Biochemist: The target is a bacterial SRPBCC family protein: MASIQKELIIEVDAGRVWSVLRDVAHVDRLFAGVLTGARLDGDVRTVTFANGLVVRERIIGIDDARQRVVYSVLDQPFQHHSASMHVLPEEGERCRFIWISDFLPNSLVEMVSPLVEDGARVMKQNLESGRTPPP
The starting nanobody, numbered sequentially, is: EVQLVESGGGLVQAGGSLRLSCAASGFTSDNYQGYWYRQAPGKEREWVAAIFTNGNTVYADSVKGRFTISRDNSKNTVYLQMNSLKPEDTAVYYCNVQLILPDLRIEDYWGQGTQVTVSS

The predicted pose of the binder on its target:
């Protein structure tokens, strides 16, 4: 079973990070450098990656109390996909960001892992540089 | 009507090569993603390779370095070049094309499959 967990510290307070993250229609701003576009229609967003991949993601839930968003990629090549992004407060003006992706088939790890690594890197950079304006 | 027809399968000795073709008809857009899957007897279908709308490619670990996915948009055809074939590559190979429409709907099409048999 393929399961990817990425954890990192972001040098921005949790509330500000969550305000950007919960704005799911503009995920391409948060992940600028890896994503080049996003469009939300109802609860399904279509995202375009800089590498040319286009996927549709259903927004499963936005939990403001826990500061957690869950989404699922709808289309092939995934037989199953569920992912969550979760923001936890840390001391100071920082937070812990936890990104979990669970999917089938396992062979997709070669496609997904670089996207998660690059996504985490650019998201942290964008948030810490102030290039992700709040909604 | 969109149709996909796979061809190029057959029997080959271990270490040999085959080139699979997946010819698409019924659309004229370059805005599509191409995939190859395979299914061996008694096993689940597994993803093998992908080619994205800008031509970037990704491969499963089991075929990386031996297989190459490509496309020729003038022929509306997706290819899988399979080199250094092993008996464990024996399977029915399926082409999948995802057409991304201007309104961002994704239409998903499958071929019928082509048999590849690698003898030791």
């Amino acid at each position: 079973m393929a399961s990817i967990q990425k954890e990192l510290i972001i040098e921005v307070d949790a509330g500000r990070v969550w305000s950007v993250l919960r704005d799911v229609a503009h995920v391409d701003r948060l992940f600028a450098g890896v994503l080049t576009g996003a469009r939300l229609d109802g609860d399904v967003r279509t995202v375009t990656f800089a590498n040319g991949l286009v996927v549709r993601e259903r927004i499963i839930g936005i939990d403001d109390a826990r500061q957690r968003v869950v989404y699922s990629v709808l289309d092939q090549p995934f037989q199953h996909h569920s992912a969550s992004m979760h923001v936890l407060p840390e001391e100071g003006e920082r937070c812990r960001f936890i990104w979990i992706s669970d999917f089938l088939p396992n062979s997709l790890v070669e496609m997904v892992s670089p996207l998660v690594e690059d996504g985490a890197r650019v998201m942290k950079q964008n948030l810490e540089s102030g290039r992700t304006p709040p909604p | 009507e969109v149709q996909l027809v796979e061809s190029g399968g057959g029997l080959v000795q271990a270490g040999g090569s085959l080139r699979l073709s997946c010819a698409a008809s019924g659309f004229t857009s370059d805005n599509y993603q191409g995939y190859w899957y395979r299914q061996a007897p008694g096993k689940e279908r597994e993803w093998v390779a992908a080619i994205f709308t800008n031509g970037n490619t990704v491969y499963a670990d089991s075929v990386k370095g031996r297989f190459t996915i490509s496309r020729d948009n003038s022929k509306n055809t997706v290819y899988l070049q399979m080199n250094s074939l092993k008996p464990e590559d024996t399977a029915v190979y399926y082409c999948n094309v995802q057409l991304i429409l201007p309104d961002l709907r994704i239409e998903d099409y499958w071929g019928q499959g082509t048999q590849v048999t690698v003898s030791s």

Structural biologist: Every structure and outcome here is a computed prediction, with no laboratory measurement behind it.

Biochemist: What does N54Y+Y59P+D108L do?

Structural biologist: It scores below the starting design, which stays the current lead. In CDR2, Asn54 had hydrogen-bonded to the backbone of target Ala50 and Asn51, while binder Tyr59 and Asp108 only grazed the target. No reliable pose emerges, so the cause is unclear.

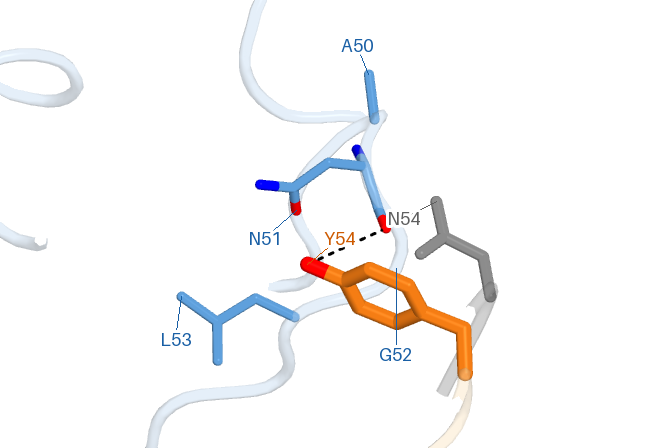
N54Y beside target Ala50 through Leu53, with old side chains gray, new ones orange and target residues blue. These views use one predicted model apiece and draw its polar contacts as dashes; only those that persist from model to model count as bonds in the text.

Biochemist: And N54T+Q98M?

Structural biologist: The modelled interaction gets stronger, making this the current lead. Binder Thr54 keeps the hydrogen bond to target Asn51 and nestles against that residue and Gly52. In CDR3, Met98 trades glutamine's hydrogen bond to target Gln76 for packing against Asp75. The pose also shifts, so neither edit can take the credit alone.

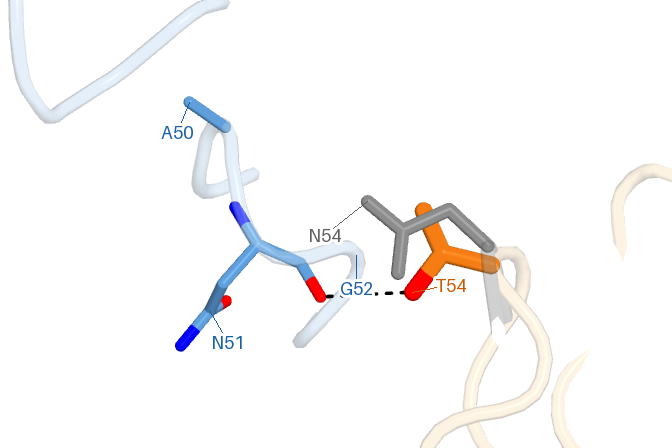
N54T near target Ala50, Asn51 and Gly52.

Biochemist: How does D103W+D108Y fare?

Structural biologist: It scores far below the current lead. In that lead, CDR3 residues Asp103 and Asp108 form salt bridges with target Arg39 and Arg56, respectively. Bulky, uncharged aromatics cannot reproduce those pairings, which may contribute, though the placement is too uncertain to tell.

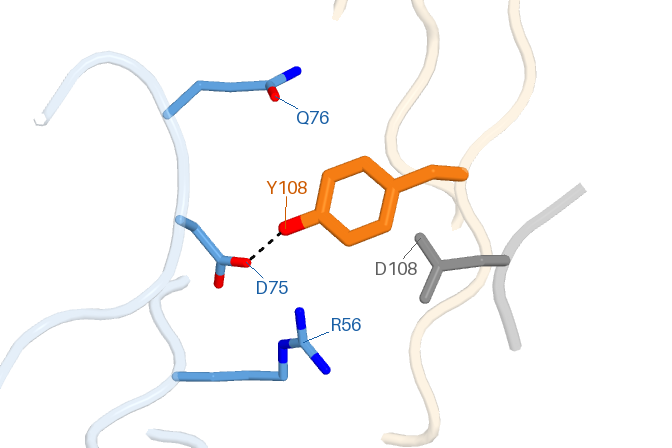
D108Y with target Arg56, Asp75 and Gln76.

Biochemist: What about F52G+T53K+D108E?

Structural biologist: This is computed to be strongly unfavorable, with no dependable pose. Glycine removes the binder ring lying against target Gly52 and Leu53, and lysine replaces a threonine that hydrogen-bonded to that same glycine. Binder Glu108 keeps its charge, so I suspect the CDR2 edits.

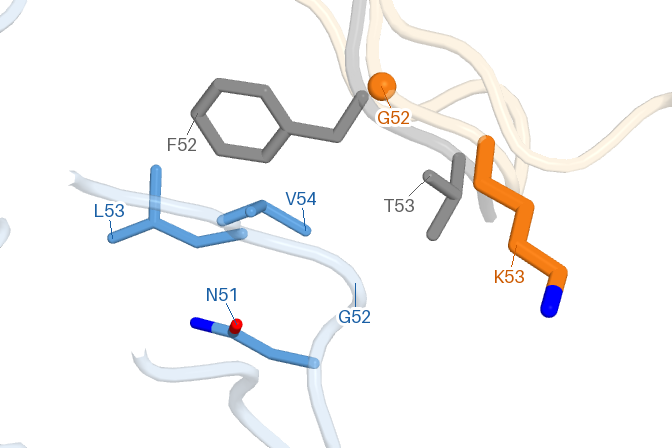
F52G and T53K overlaid on the earlier pose, beside target Asn51 through Val54.

Biochemist: Where does Y35W+D103G+I106V land?

Structural biologist: It scores above the current lead and replaces it. In CDR1, Tyr35 had touched target Gln76; tryptophan reaches Pro77 and Met111, plausibly good nonpolar partners for its larger ring. Binder Gly103 loses the salt bridge to target Arg39 but keeps the backbone hydrogen bond. Binder Val106 still meets target Arg56, leaving Thr46. Framework Trp47 also gains a hydrogen bond to target Ser107. I cannot separate these contributions.

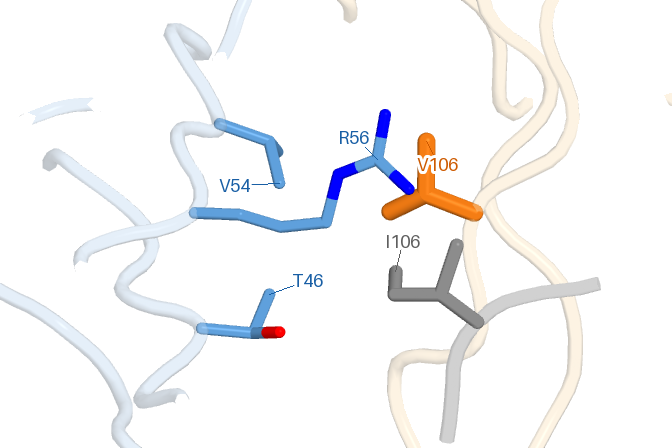
I106V among target Thr46, Val54 and Arg56.

Biochemist: What happens with W35Y+L104G?

Structural biologist: The modelled interaction gets much weaker, and no trustworthy pose remains. Binder Leu104 had covered target Ala38, Arg39, Thr46 and Thr48, which glycine has no side chain to do. Since earlier leads accommodate binder Tyr35, losing the leucine seems the likelier problem.

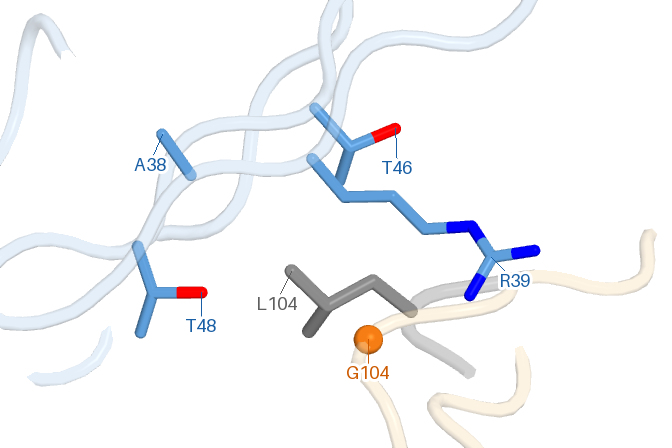
L104G facing target Ala38, Arg39, Thr46 and Thr48.

Biochemist: And F52Y+N56R?

Structural biologist: That design scores well below the current lead. Binder Tyr52 retains phenylalanine's contacts, but the long Arg56 only brushes target Asn51, losing asparagine's hydrogen bond to its backbone. Binder Trp47 also loses its bond to target Ser107. Those missing bonds may explain some of the drop.

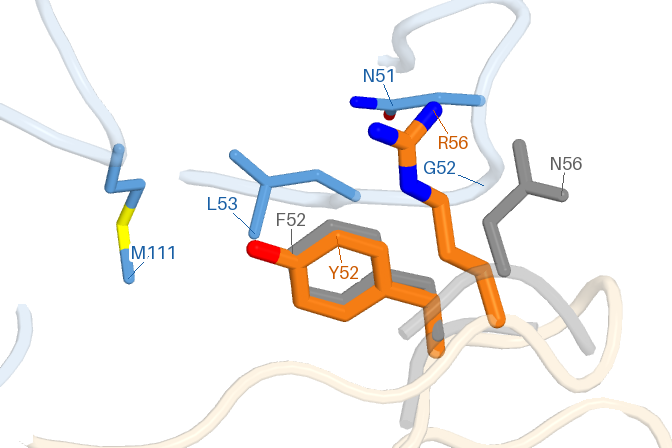
F52Y and N56R near target Asn51, Gly52, Leu53 and Met111.

Biochemist: How about F52W+T54P+L104N?

Structural biologist: It scores about level, so the current lead stays. Binder Trp52 touches only target Leu53, and Pro54 makes no lasting contact. Meanwhile, binder Asn104 hydrogen-bonds to target Thr48 and the backbone of Thr46, perhaps offsetting the CDR2 losses. Binder Trp35 also leaves target Pro77 and Met111 to bond with Gln76.

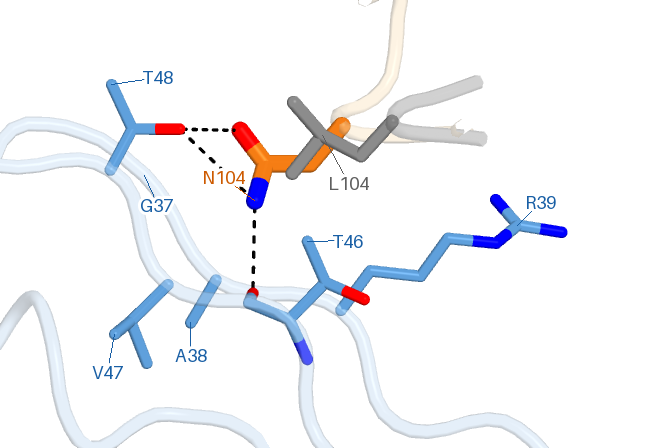
L104N beside target Gly37, Ala38, Arg39, Thr46 and Thr48.

Biochemist: What comes of W35L+T53F?

Structural biologist: The pair is computed to be highly unfavorable. Leucine shrinks the binder side chain facing target Pro77 and Met111, while phenylalanine lacks the hydroxyl that binder Thr53 offered the backbone of target Gly52. Either could matter, but there is no credible pose to inspect.

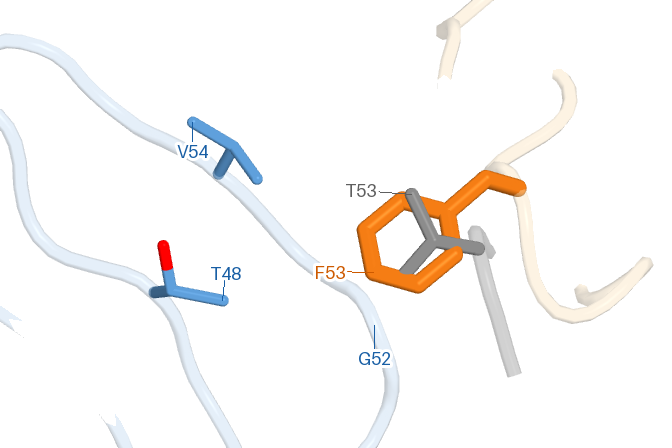
T53F near target Thr48, Gly52 and Val54.

Biochemist: And Q33A+W35H+T54H?

Structural biologist: The modelled interaction weakens sharply, leaving the placement uncertain. Alanine cannot make binder Gln33's hydrogen bond to the backbone of target Val54. Histidine offers less nonpolar surface than binder Trp35, and more bulk than Thr54 beside target Asn51. No single culprit stands out.

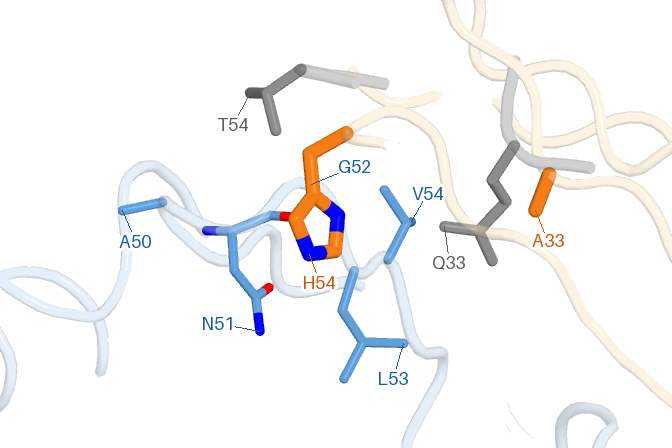
T54H and Q33A along target Ala50 through Val54.

Biochemist: What does F52Q+T54Q+V106Q give?

Structural biologist: It scores far below the current lead, without a convincing pose. Flexible, polar glutamines replace binder Phe52 and Thr54, which sat against target Asn51 and Gly52, and Val106, which rested on target Arg56. They probably fit these surfaces less snugly.

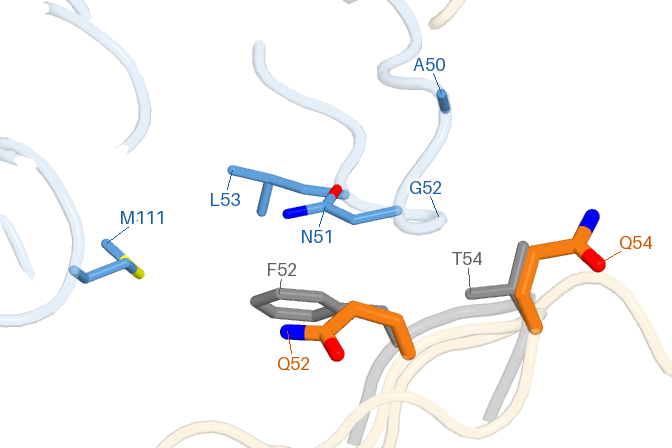
F52Q and T54Q overlaid on the earlier pose, near target Ala50 through Leu53 and Met111.

Biochemist: How does W35F+N56T+L104D compare?

Structural biologist: The modelled interaction is essentially unchanged, and the current lead is kept. Binder Phe35 holds on to target Pro77, exchanging Met111 for Gln76, and binder Thr56 preserves the bond to target Asn51. Binder Asp104 covers less surface but forms a salt bridge with target Arg39. That may balance the backbone bonds lost by binder Thr53 and Gly103.

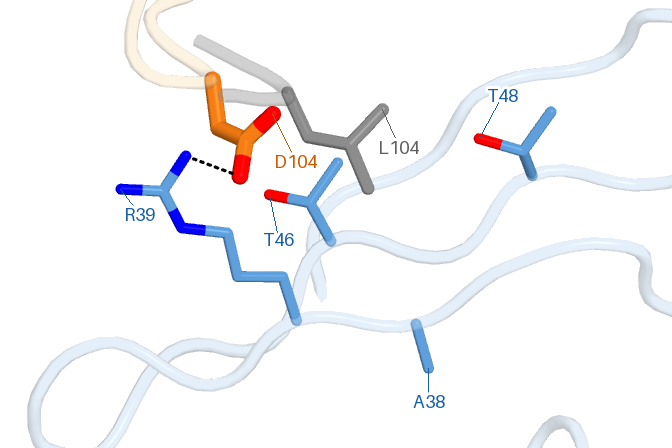
L104D with target Ala38, Arg39, Thr46 and Thr48.

Biochemist: What about I100L+E107K?

Structural biologist: This is computed to be favorable and becomes the current lead. In CDR3, Leu100 lies against target Val54 as isoleucine did, and position 107 has no persistent contact with either charge. Framework Arg45 gains a backbone hydrogen bond to target Gln79, while binder Leu104 moves from target Thr46 and Thr48 toward Gly37. The edited residues' own contacts don't explain the gain.

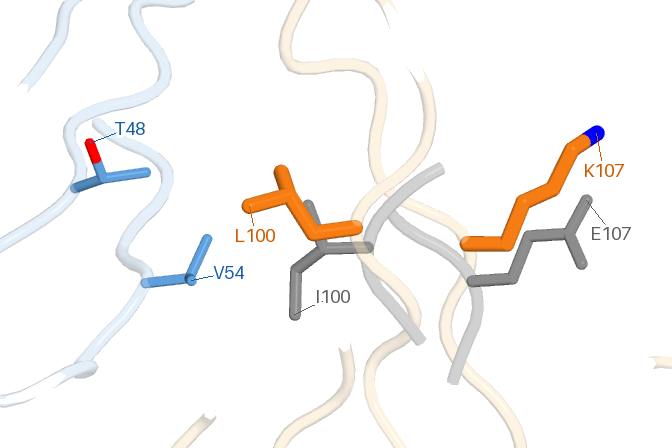
I100L and E107K with target Thr48 and Val54.

Biochemist: And F52Y+N56Q+G103A?

Structural biologist: It scores below the current lead. Binder Tyr52 and Ala103 preserve their predecessors' contacts, but Gln56 loses the bond to target Asn51, and Trp47 its bond to target Ser107. Binder position 56 seems to prefer a short polar residue, although both longer replacements come with F52Y, which could itself be responsible.

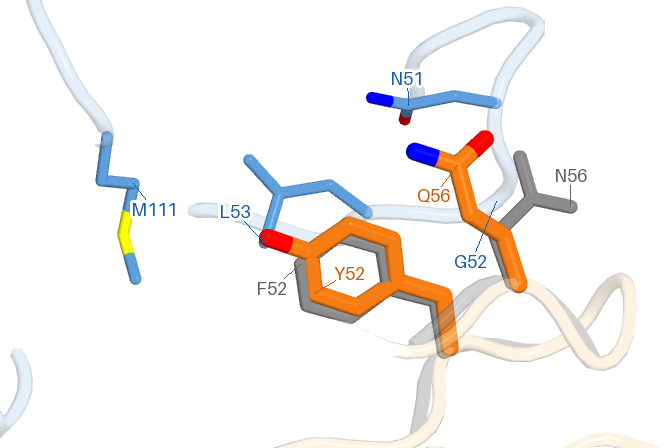
F52Y and N56Q beside target Asn51, Gly52, Leu53 and Met111.

Biochemist: What happens with T54N+L100F+V106N?

Structural biologist: The modelled interaction becomes far weaker. Binder Asn54 merely skims the target loop where threonine hydrogen-bonded to Asn51. Binder Phe100 and Asn106 still meet target Val54 and Arg56, respectively, but several framework contacts vanish, including the bond to target Gln79. The trouble may therefore involve how the whole binder sits.

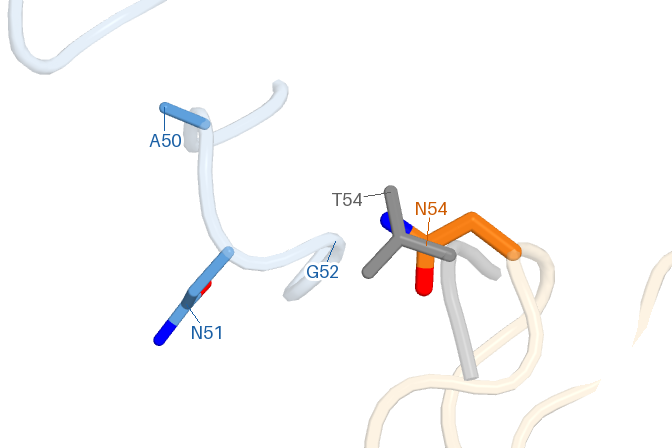
T54N facing target Ala50, Asn51 and Gly52.

Biochemist: Which design is best overall?

Structural biologist: The one combining Y35W+N54T+Q98M+I100L+D103G+I106V+E107K. It scores far above the start, with a confidently predicted interface.
Its sequence is: EVQLVESGGGLVQAGGSLRLSCAASGFTSDNYQGWWYRQAPGKEREWVAAIFTTGNTVYADSVKGRFTISRDNSKNTVYLQMNSLKPEDTAVYYCNVMLLLPGLRVKDYWGQGTQVTVSS

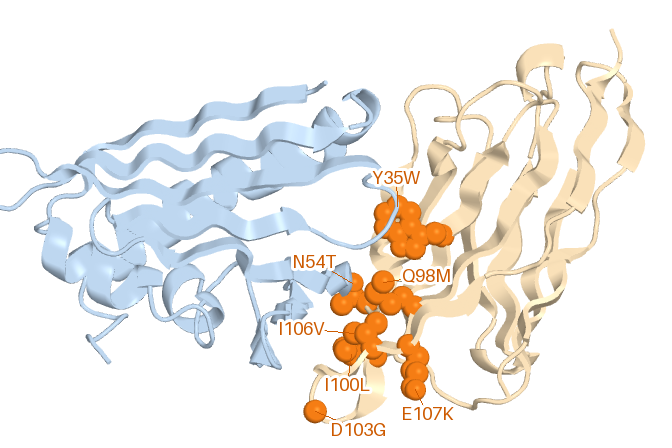
The final complex, with the target pale blue, the binder pale orange and side chains differing from the start as orange spheres.

Biochemist: So what does this target want from a binder?

Structural biologist: The predictions favor hydrogen bonds to the target backbone from Asn51 to Val54, supplied by binder Gln33 and the short polar Thr53, Thr54 and Asn56, with an aromatic ring at binder 52 alongside. Another aromatic at binder 35, tryptophan or phenylalanine, joins framework Tyr37 and Trp47 around target Gln76, Pro77 and the neighboring helix. Framework Lys64 pairs with target Glu110.

In CDR3, they favor nonpolar Met98 and Leu100 over target Val54, and Val106 against target Arg56. Binder 103 can hold target Arg39 through its backbone alone, while binder 104 appears to need a side chain, whether leucine, asparagine or aspartate.

Designs fare poorly with nonaromatic residues at binder 35 or 52, large ones at 53, 54 or 56, or glycine at 104. Because every design combines edits, these preferences remain inferences.